Engineer: The binder covers a patch of strands and neighbouring loops on NADH:FAD oxidoreductase.

The target sequence is MSRLGASVHLLTSTGAAGRVGATVSSVCSVSDNPPTLLVCLNRTAKVNQIVKTNGVFSINTLIHDHTELSNVFAGQGELPMDERFAKGNWISLATGSPILNSARVSFDCQIKEVSEVGTHSVIFGEVVAARLGEVAPALIYLDRNYHSV

Our starting minibinder, 77 residues long, is MSEEIKKVVRRLLQFMKKGSLSKADFIEASDALLSVSGEYSDIGFEVEEGPEAIEVTIYLKDLEGNKSRNVFRTSLN

Co-folded model of the target and the binder:
Amino acid sequence: MSRLGASVHLLTSTGAAGRVGATVSSVCSVSDNPPTLLVCLNRTAKVNQIVKTNGVFSINTLIHDHTELSNVFAGQGELPMDERFAKGNWISLATGSPILNSARVSFDCQIKEVSEVGTHSVIFGEVVAARLGEVAPALIYLDRNYHSV
Amino acid sequence: MSEEIKKVVRRLLQFMKKGSLSKADFIEASDALLSVSGEYSDIGFEVEEGPEAIEVTIYLKDLEGNKSRNVFRTSLN
Repeated sequence: MSRLGASVHLLTSTGAAGRVGATVSSVCSVSDNPPTLLVCLNRTAKVNQIVKTNGVFSINTLIHDHTELSNVFAGQGELPMDERFAKGNWISLATGSPILNSARVSFDCQIKEVSEVGTHSVIFGEVVAARLGEVAPALIYLDRNYHSV
Repeated sequence: MSEEIKKVVRRLLQFMKKGSLSKADFIEASDALLSVSGEYSDIGFEVEEGPEAIEVTIYLKDLEGNKSRNVFRTSLN
């Protein structure tokens, strides 16, 4: 297995189960037509159940400046969700899911399929809106540390 | 390899068959899927794109060191 770093993203959602966000790294593009990505979420995480109930989510790819946001949404400081969201500036596109204004790129998704695989759910989302941010070095997580490329 | 993992791999292979998923992206998605399962210490891929079929071989080493070879094929015709 390669020891290459993984890009860091914020997954967000809103809807019937409420507003939620979490730091994730298991995000992959899986189709260009229709545009589709997958995300892997631990089945014991609260974000997993909330996202499934809401039926929508966004993926916000982070830049090198976002280490505080990444740590906060990974649970550092155990802040209430409203306080976590207060650390960033958010807009909406199509689903209502919070879109990080400063993200490298954001994908706003509707859930199309969920597969349960061991300790994780593999969630397929069709991209229904996207936003490109300004070009900046990506935030990478490798060997329990942040880096940029 | 669990049947649920096989189903996802087959789904990704169908995206590659349709030309909507590149070989590199197929490998990335499959590696992420297999890695989150927590069952394998080593994961390798061979993807052969021929004129009549795509064949994917996934080489796995479990946490006890046992190796396996898993082959997935889809016809292009």

How do they meet?

Analyst: Every structure and binding effect here is computed by a predictive model, not measured. On the binder's first helix, E4 and I5 lie against target V117, R11 forms a salt bridge with target E113, and L12 and F15 cover target V30. In the following loop, S20 hydrogen-bonds to target S31 and D32, and L21 also meets V30. On the second helix, E28 and A29 rest on target C28, L33 on target V117, and V36 on target C40 and H120.

Engineer: Taking that as the current lead, what do the binder substitutions L12->W/E28->F do?

Analyst: Computed binding goes down sharply. L12 and E28 sit against target V30 and C28, and the variant has no reliable placement. Large rings may not fit there, though either could be responsible.

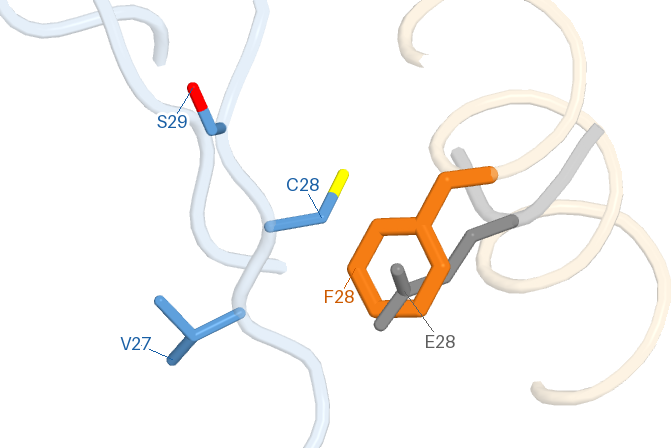
E28->F beside target V27, C28 and S29, with the old side chain gray, the new one orange and target residues blue. These views use one predicted model apiece and draw its polar contacts as dashes; the text counts only contacts that most of the models share.

Engineer: And D25->S/A29->F, on the second helix?

Analyst: That is a far poorer predicted binder. D25 only grazes target S29, while A29 lies against target C28, where phenylalanine may crowd the interface. The new complex is too uncertain to confirm this.

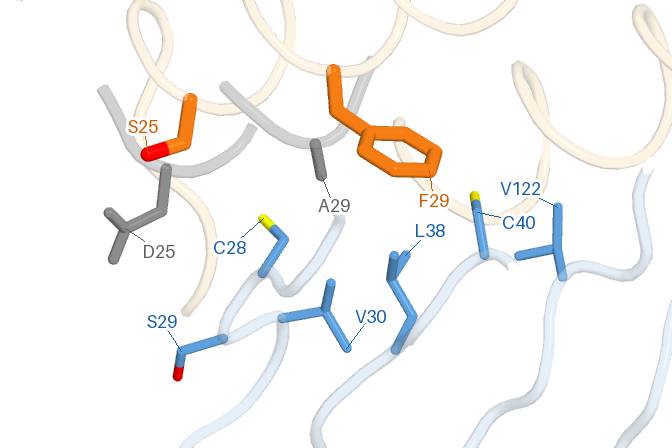
D25->S/A29->F near target C28, S29 and V30.

Engineer: What about A32->P/V36->R?

Analyst: It underperforms in silico, with no dependable pose. Proline may distort the helix where A32 brushes target C28, and arginine brings a long, charged chain to valine's place on target C40 and H120.

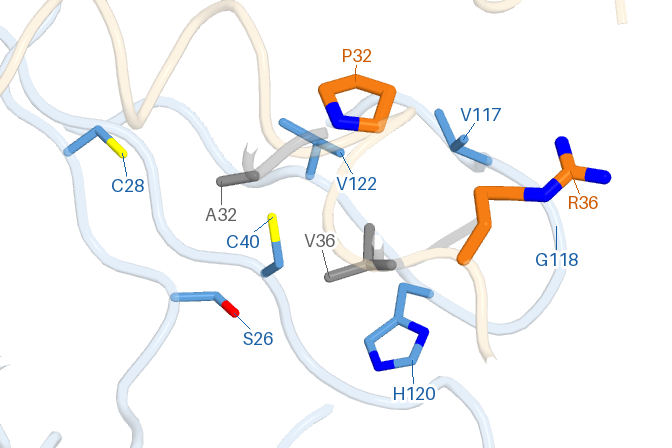
A32->P/V36->R overlaid on the lead's pose, by target C28, C40 and H120.

Engineer: How does L12->K/S20->T fare?

Analyst: Predicted affinity decreases greatly, and the new contacts are unresolved. Lysine probably suits nonpolar target V30 less than leucine does. Threonine keeps a hydroxyl but adds a branch where S20 bonds to target S31 and D32.

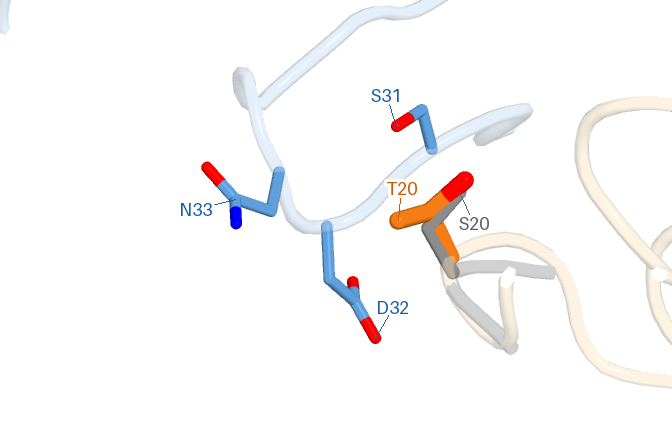
S20->T overlaid on the lead's pose, by target S31, D32 and N33.

Engineer: Suppose the step is E4->F/L21->V?

Analyst: It is predicted to be strongly deleterious. A ring replaces glutamate beside target V117, and valine may fall short of leucine's reach to target V30, but without a trustworthy pose that is conjecture.

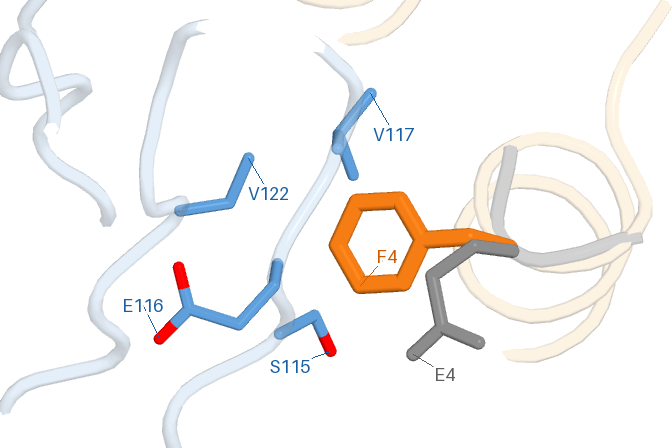
E4->F overlaid on the lead's pose, by target S115, E116 and V117.

Engineer: What comes of A32->M/V36->I?

Analyst: Computed binding goes up sharply, making this the current lead. Where alanine only brushes target C28, methionine spreads across target S26, V27, C28 and L38. Isoleucine keeps valine's contacts with target C40 and H120, without the backbone hydrogen bond to H120. Fuller nonpolar coverage of the strands is the likely benefit.

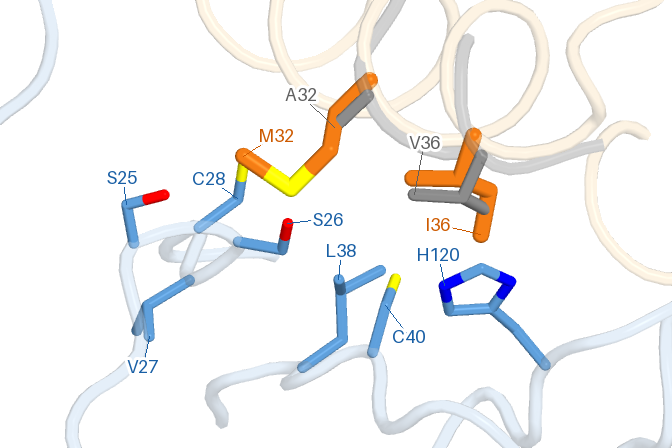
A32->M/V36->I among target S26, V27, C28, L38, C40 and H120.

Engineer: From there, what does V8->T/I36->L give?

Analyst: A much poorer predicted binder. V8, on the first helix, lightly touches target S115, V117, V122 and F124; polar threonine no longer reaches the two valines. Leucine meets the same target residues as I36, so the contacts hardly explain so large a drop.

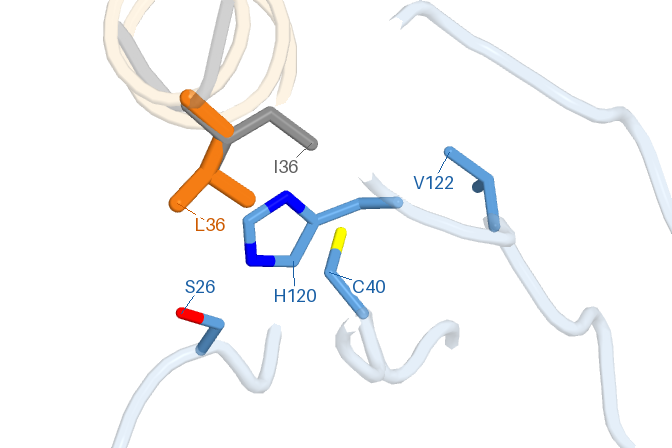
I36->L near target S26, C40, H120 and V122.

Engineer: And V8->F/A29->L?

Analyst: It underperforms badly in silico and cannot be placed with confidence. Both side chains grow, one near target V122 and F124, the other against target C28, so crowding is plausible.

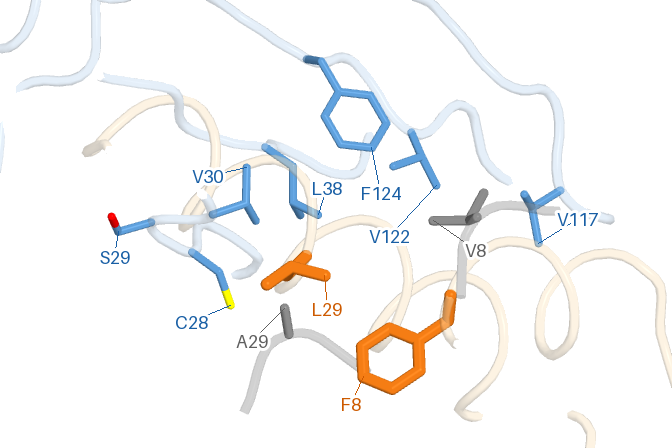
V8->F/A29->L overlaid on the lead's pose, by target C28, V122 and F124.

Engineer: How about F15->A/V47->I?

Analyst: Predicted affinity decreases. The F15 ring lies on target S31, whereas alanine merely skims target V30. Binder E4 and S20 also lose packing, although M32 gains target C40. Position 47, on a binder strand, makes no lasting target contact either way, so the missing ring is the likelier cause.

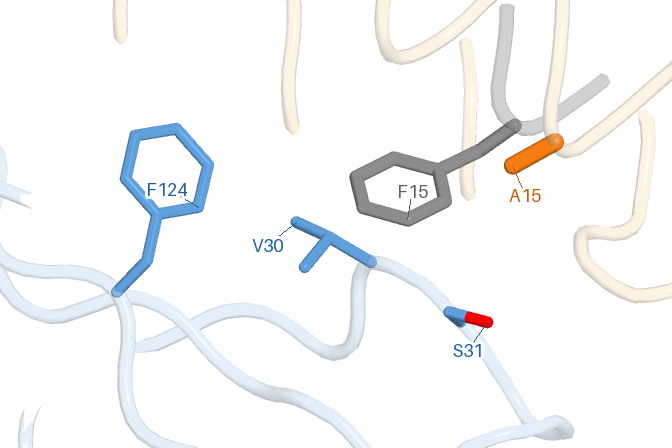
F15->A beside target V30, S31 and F124.

Engineer: What happens with L12->W/L21->R?

Analyst: Computed binding falls steeply, leaving no credible pose. Both leucines cover target V30, which presumably accommodates tryptophan's bulk or arginine's charge poorly.

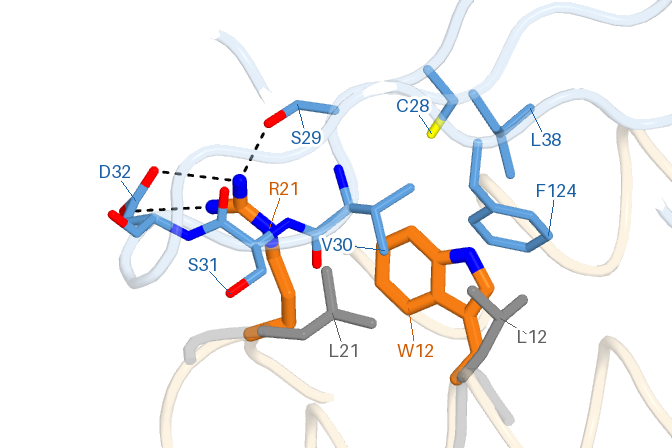
L12->W/L21->R around target V30, S31 and F124.

Engineer: And L21->F/E28->W?

Analyst: This pair is predicted to be highly deleterious. Aromatic rings replace the side chains on target V30 and C28. Shape may matter more than added hydrophobicity, though the variant's placement is uncertain.

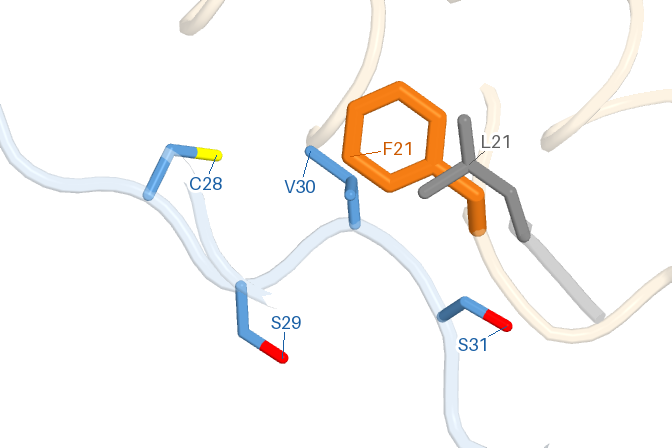
L21->F near target S29, V30 and S31.

Engineer: Where does F15->A/S20->E land?

Analyst: It is a poorer predicted binder. Glutamate keeps the backbone bond to target D32 and the contact with target N33, but loses serine's hydrogen bond and packing with target S31. Removing the F15 ring uncovers S31 too, so both may contribute.

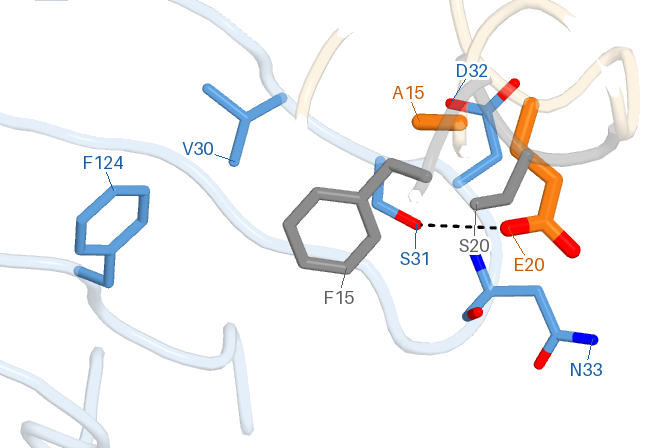
F15->A/S20->E beside target V30, S31, D32 and N33.

Engineer: What about two histidines, V8->H/I36->H?

Analyst: Predicted affinity decreases markedly. H8 gains a hydrogen bond to target S115, and H36 gains one to target S26 while staying on C40 and H120. Elsewhere, binder M32 and L33 gain packing while E4, S20 and A29 lose some. Perhaps the new bonds do not repay the cost of taking polar rings out of water.

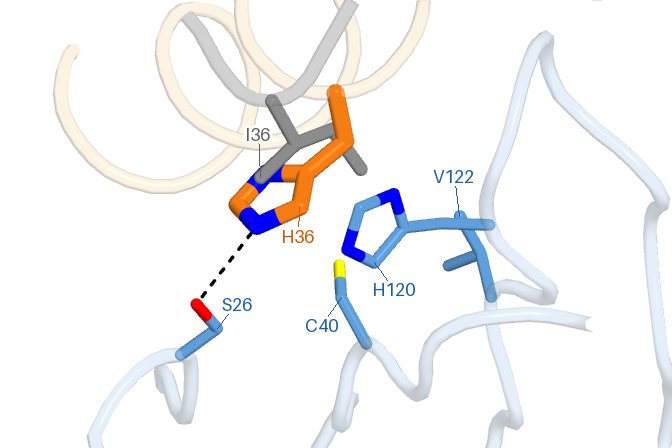
I36->H among target S26, C40, H120 and V122.

Engineer: How does M32->V/I36->V compare?

Analyst: It is predicted to be neutral, so the current lead stays. V32 holds target S26 and C28 but not V27 or L38, and V36 regains the backbone bond to target H120. This variant differs from the start only at position 32, suggesting that a modestly larger nonpolar group there suffices for the earlier gain.

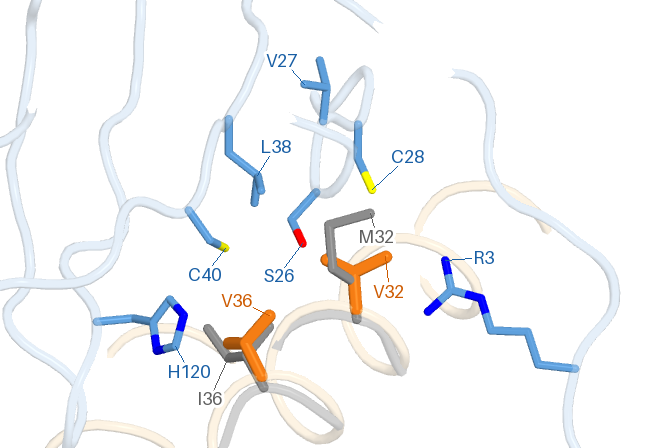
M32->V/I36->V near target S26, C28, C40 and H120.

Engineer: And the step L12->A/E28->F?

Analyst: Computed binding drops a long way, with no reliable arrangement. Alanine may leave a gap where leucine covers target V30, or phenylalanine may fit poorly at target C28; the two cannot be separated.

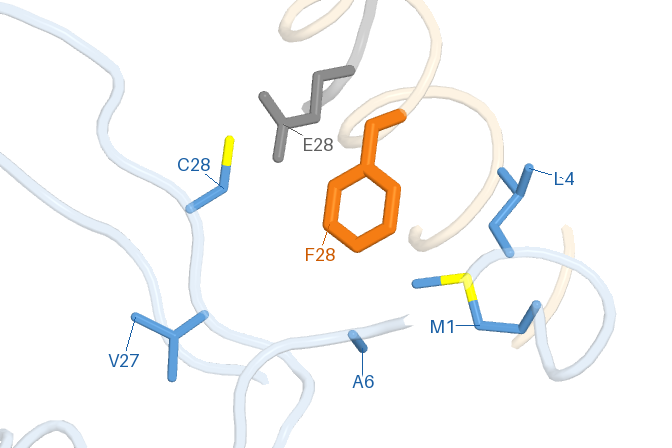
E28->F beside target V27 and C28.

Engineer: What does D25->F/I36->V do?

Analyst: It underperforms heavily in silico. Phenylalanine, like aspartate, only grazes target S29, and V36 keeps target C40 and H120. Binder V8 and M32 gain packing while E4 leaves target V117. These shifts do not explain the loss, but V36 is tolerated alongside V32, which casts suspicion on F25.

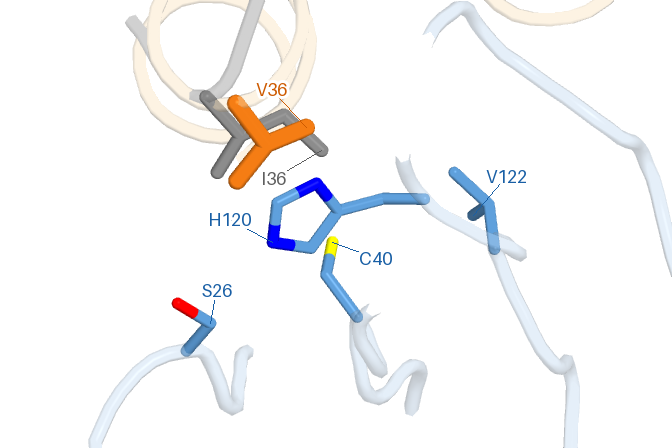
I36->V near target S26, C40, H120 and V122.

Engineer: How about L33->M/F45->I?

Analyst: Predicted affinity increases, and both substitutions enter the current lead. Methionine rests on target V117 as leucine does, while position 45, on a binder strand, has no persistent target contact before or after. Binder E4 shifts from target V117 to E116, V8 settles on target F124, and I36 gains a backbone hydrogen bond to target T119. Either substitution might subtly reseat the helices.

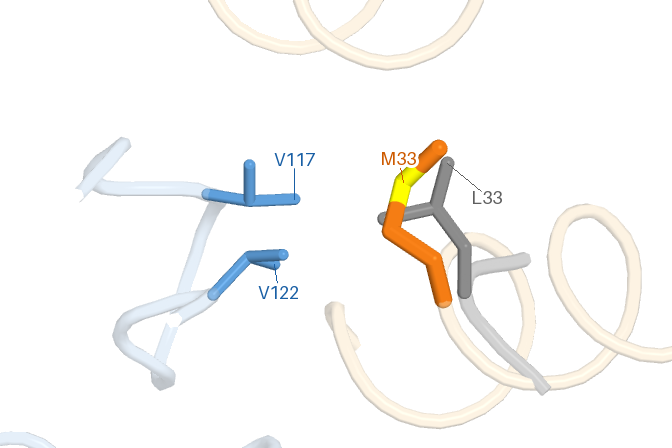
L33->M beside target V117 and V122.

Engineer: On that background, what about E4->L/M32->V?

Analyst: The result is a far poorer predicted binder. Leucine scarcely reaches target E116, which glutamate lies against, valine gives up target V27, and binder S37 loses a backbone hydrogen bond to target T119. The earlier tolerance of V32 points toward L4, although the background differs.

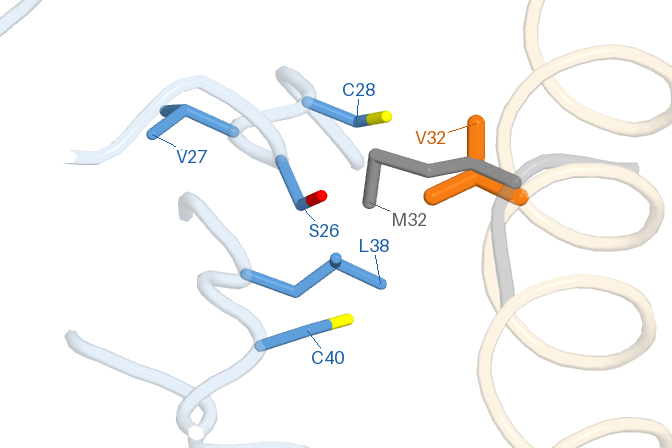
M32->V among target S26, V27 and C28.

Engineer: And R11->Y/K18->H, on the first helix?

Analyst: Computed binding goes down. Tyrosine touches target E113 and F124 but cannot replace arginine's salt bridge to E113. Histidine loses lysine's faint contact with target N33 and P34, and binder V8 loosens from target F124. The lost charge pair is a plausible cause.

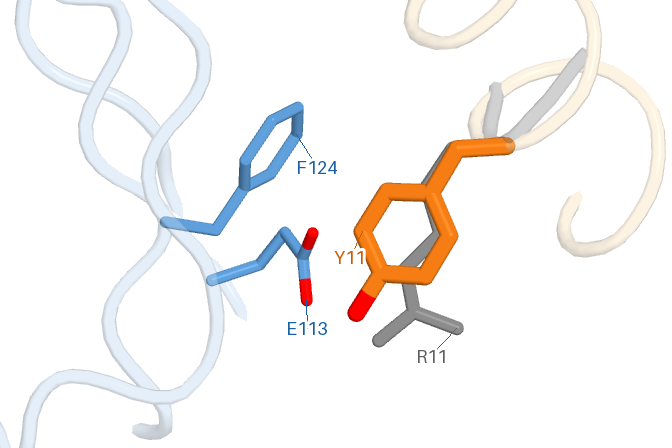
R11->Y beside target E113 and F124.

Engineer: Which design ranks highest overall?

Analyst: The one carrying A32->M/L33->M/V36->I/F45->I, which far outperforms the start in silico and has a confidently predicted interface.

Its sequence is MSEEIKKVVRRLLQFMKKGSLSKADFIEASDMMLSISGEYSDIGIEVEEGPEAIEVTIYLKDLEGNKSRNVFRTSLN

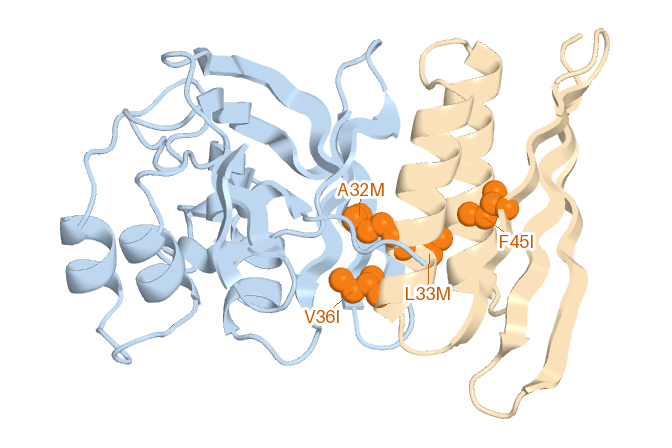
The final complex, with the target pale blue, the binder pale orange and side chains differing from the start as orange spheres.

Engineer: So what does this target want from a binder?

Analyst: The predictions favor closely fitted nonpolar side chains over its strands. On the binder's second helix, that means methionine or valine at 32 against target S26 and C28, isoleucine or valine at 36 against target C40 and H120, and probably a small residue at 29. Methionine at 33, on target V117, is favored together with I45.

On the first helix and loop, they favor keeping V8, L12, F15 and L21 over the patch around target V30 and F124. Polar residues flank them: E4 by target E116, R11 paired with target E113, and S20 bonded to target S31 and D32.

Because the substitutions come in pairs, individual blame is tentative. Still, the predictions argue against new aromatic rings facing target C28 to V30, polar or charged groups at the nonpolar positions, proline in the second helix, and trimming L12 or F15 to alanine.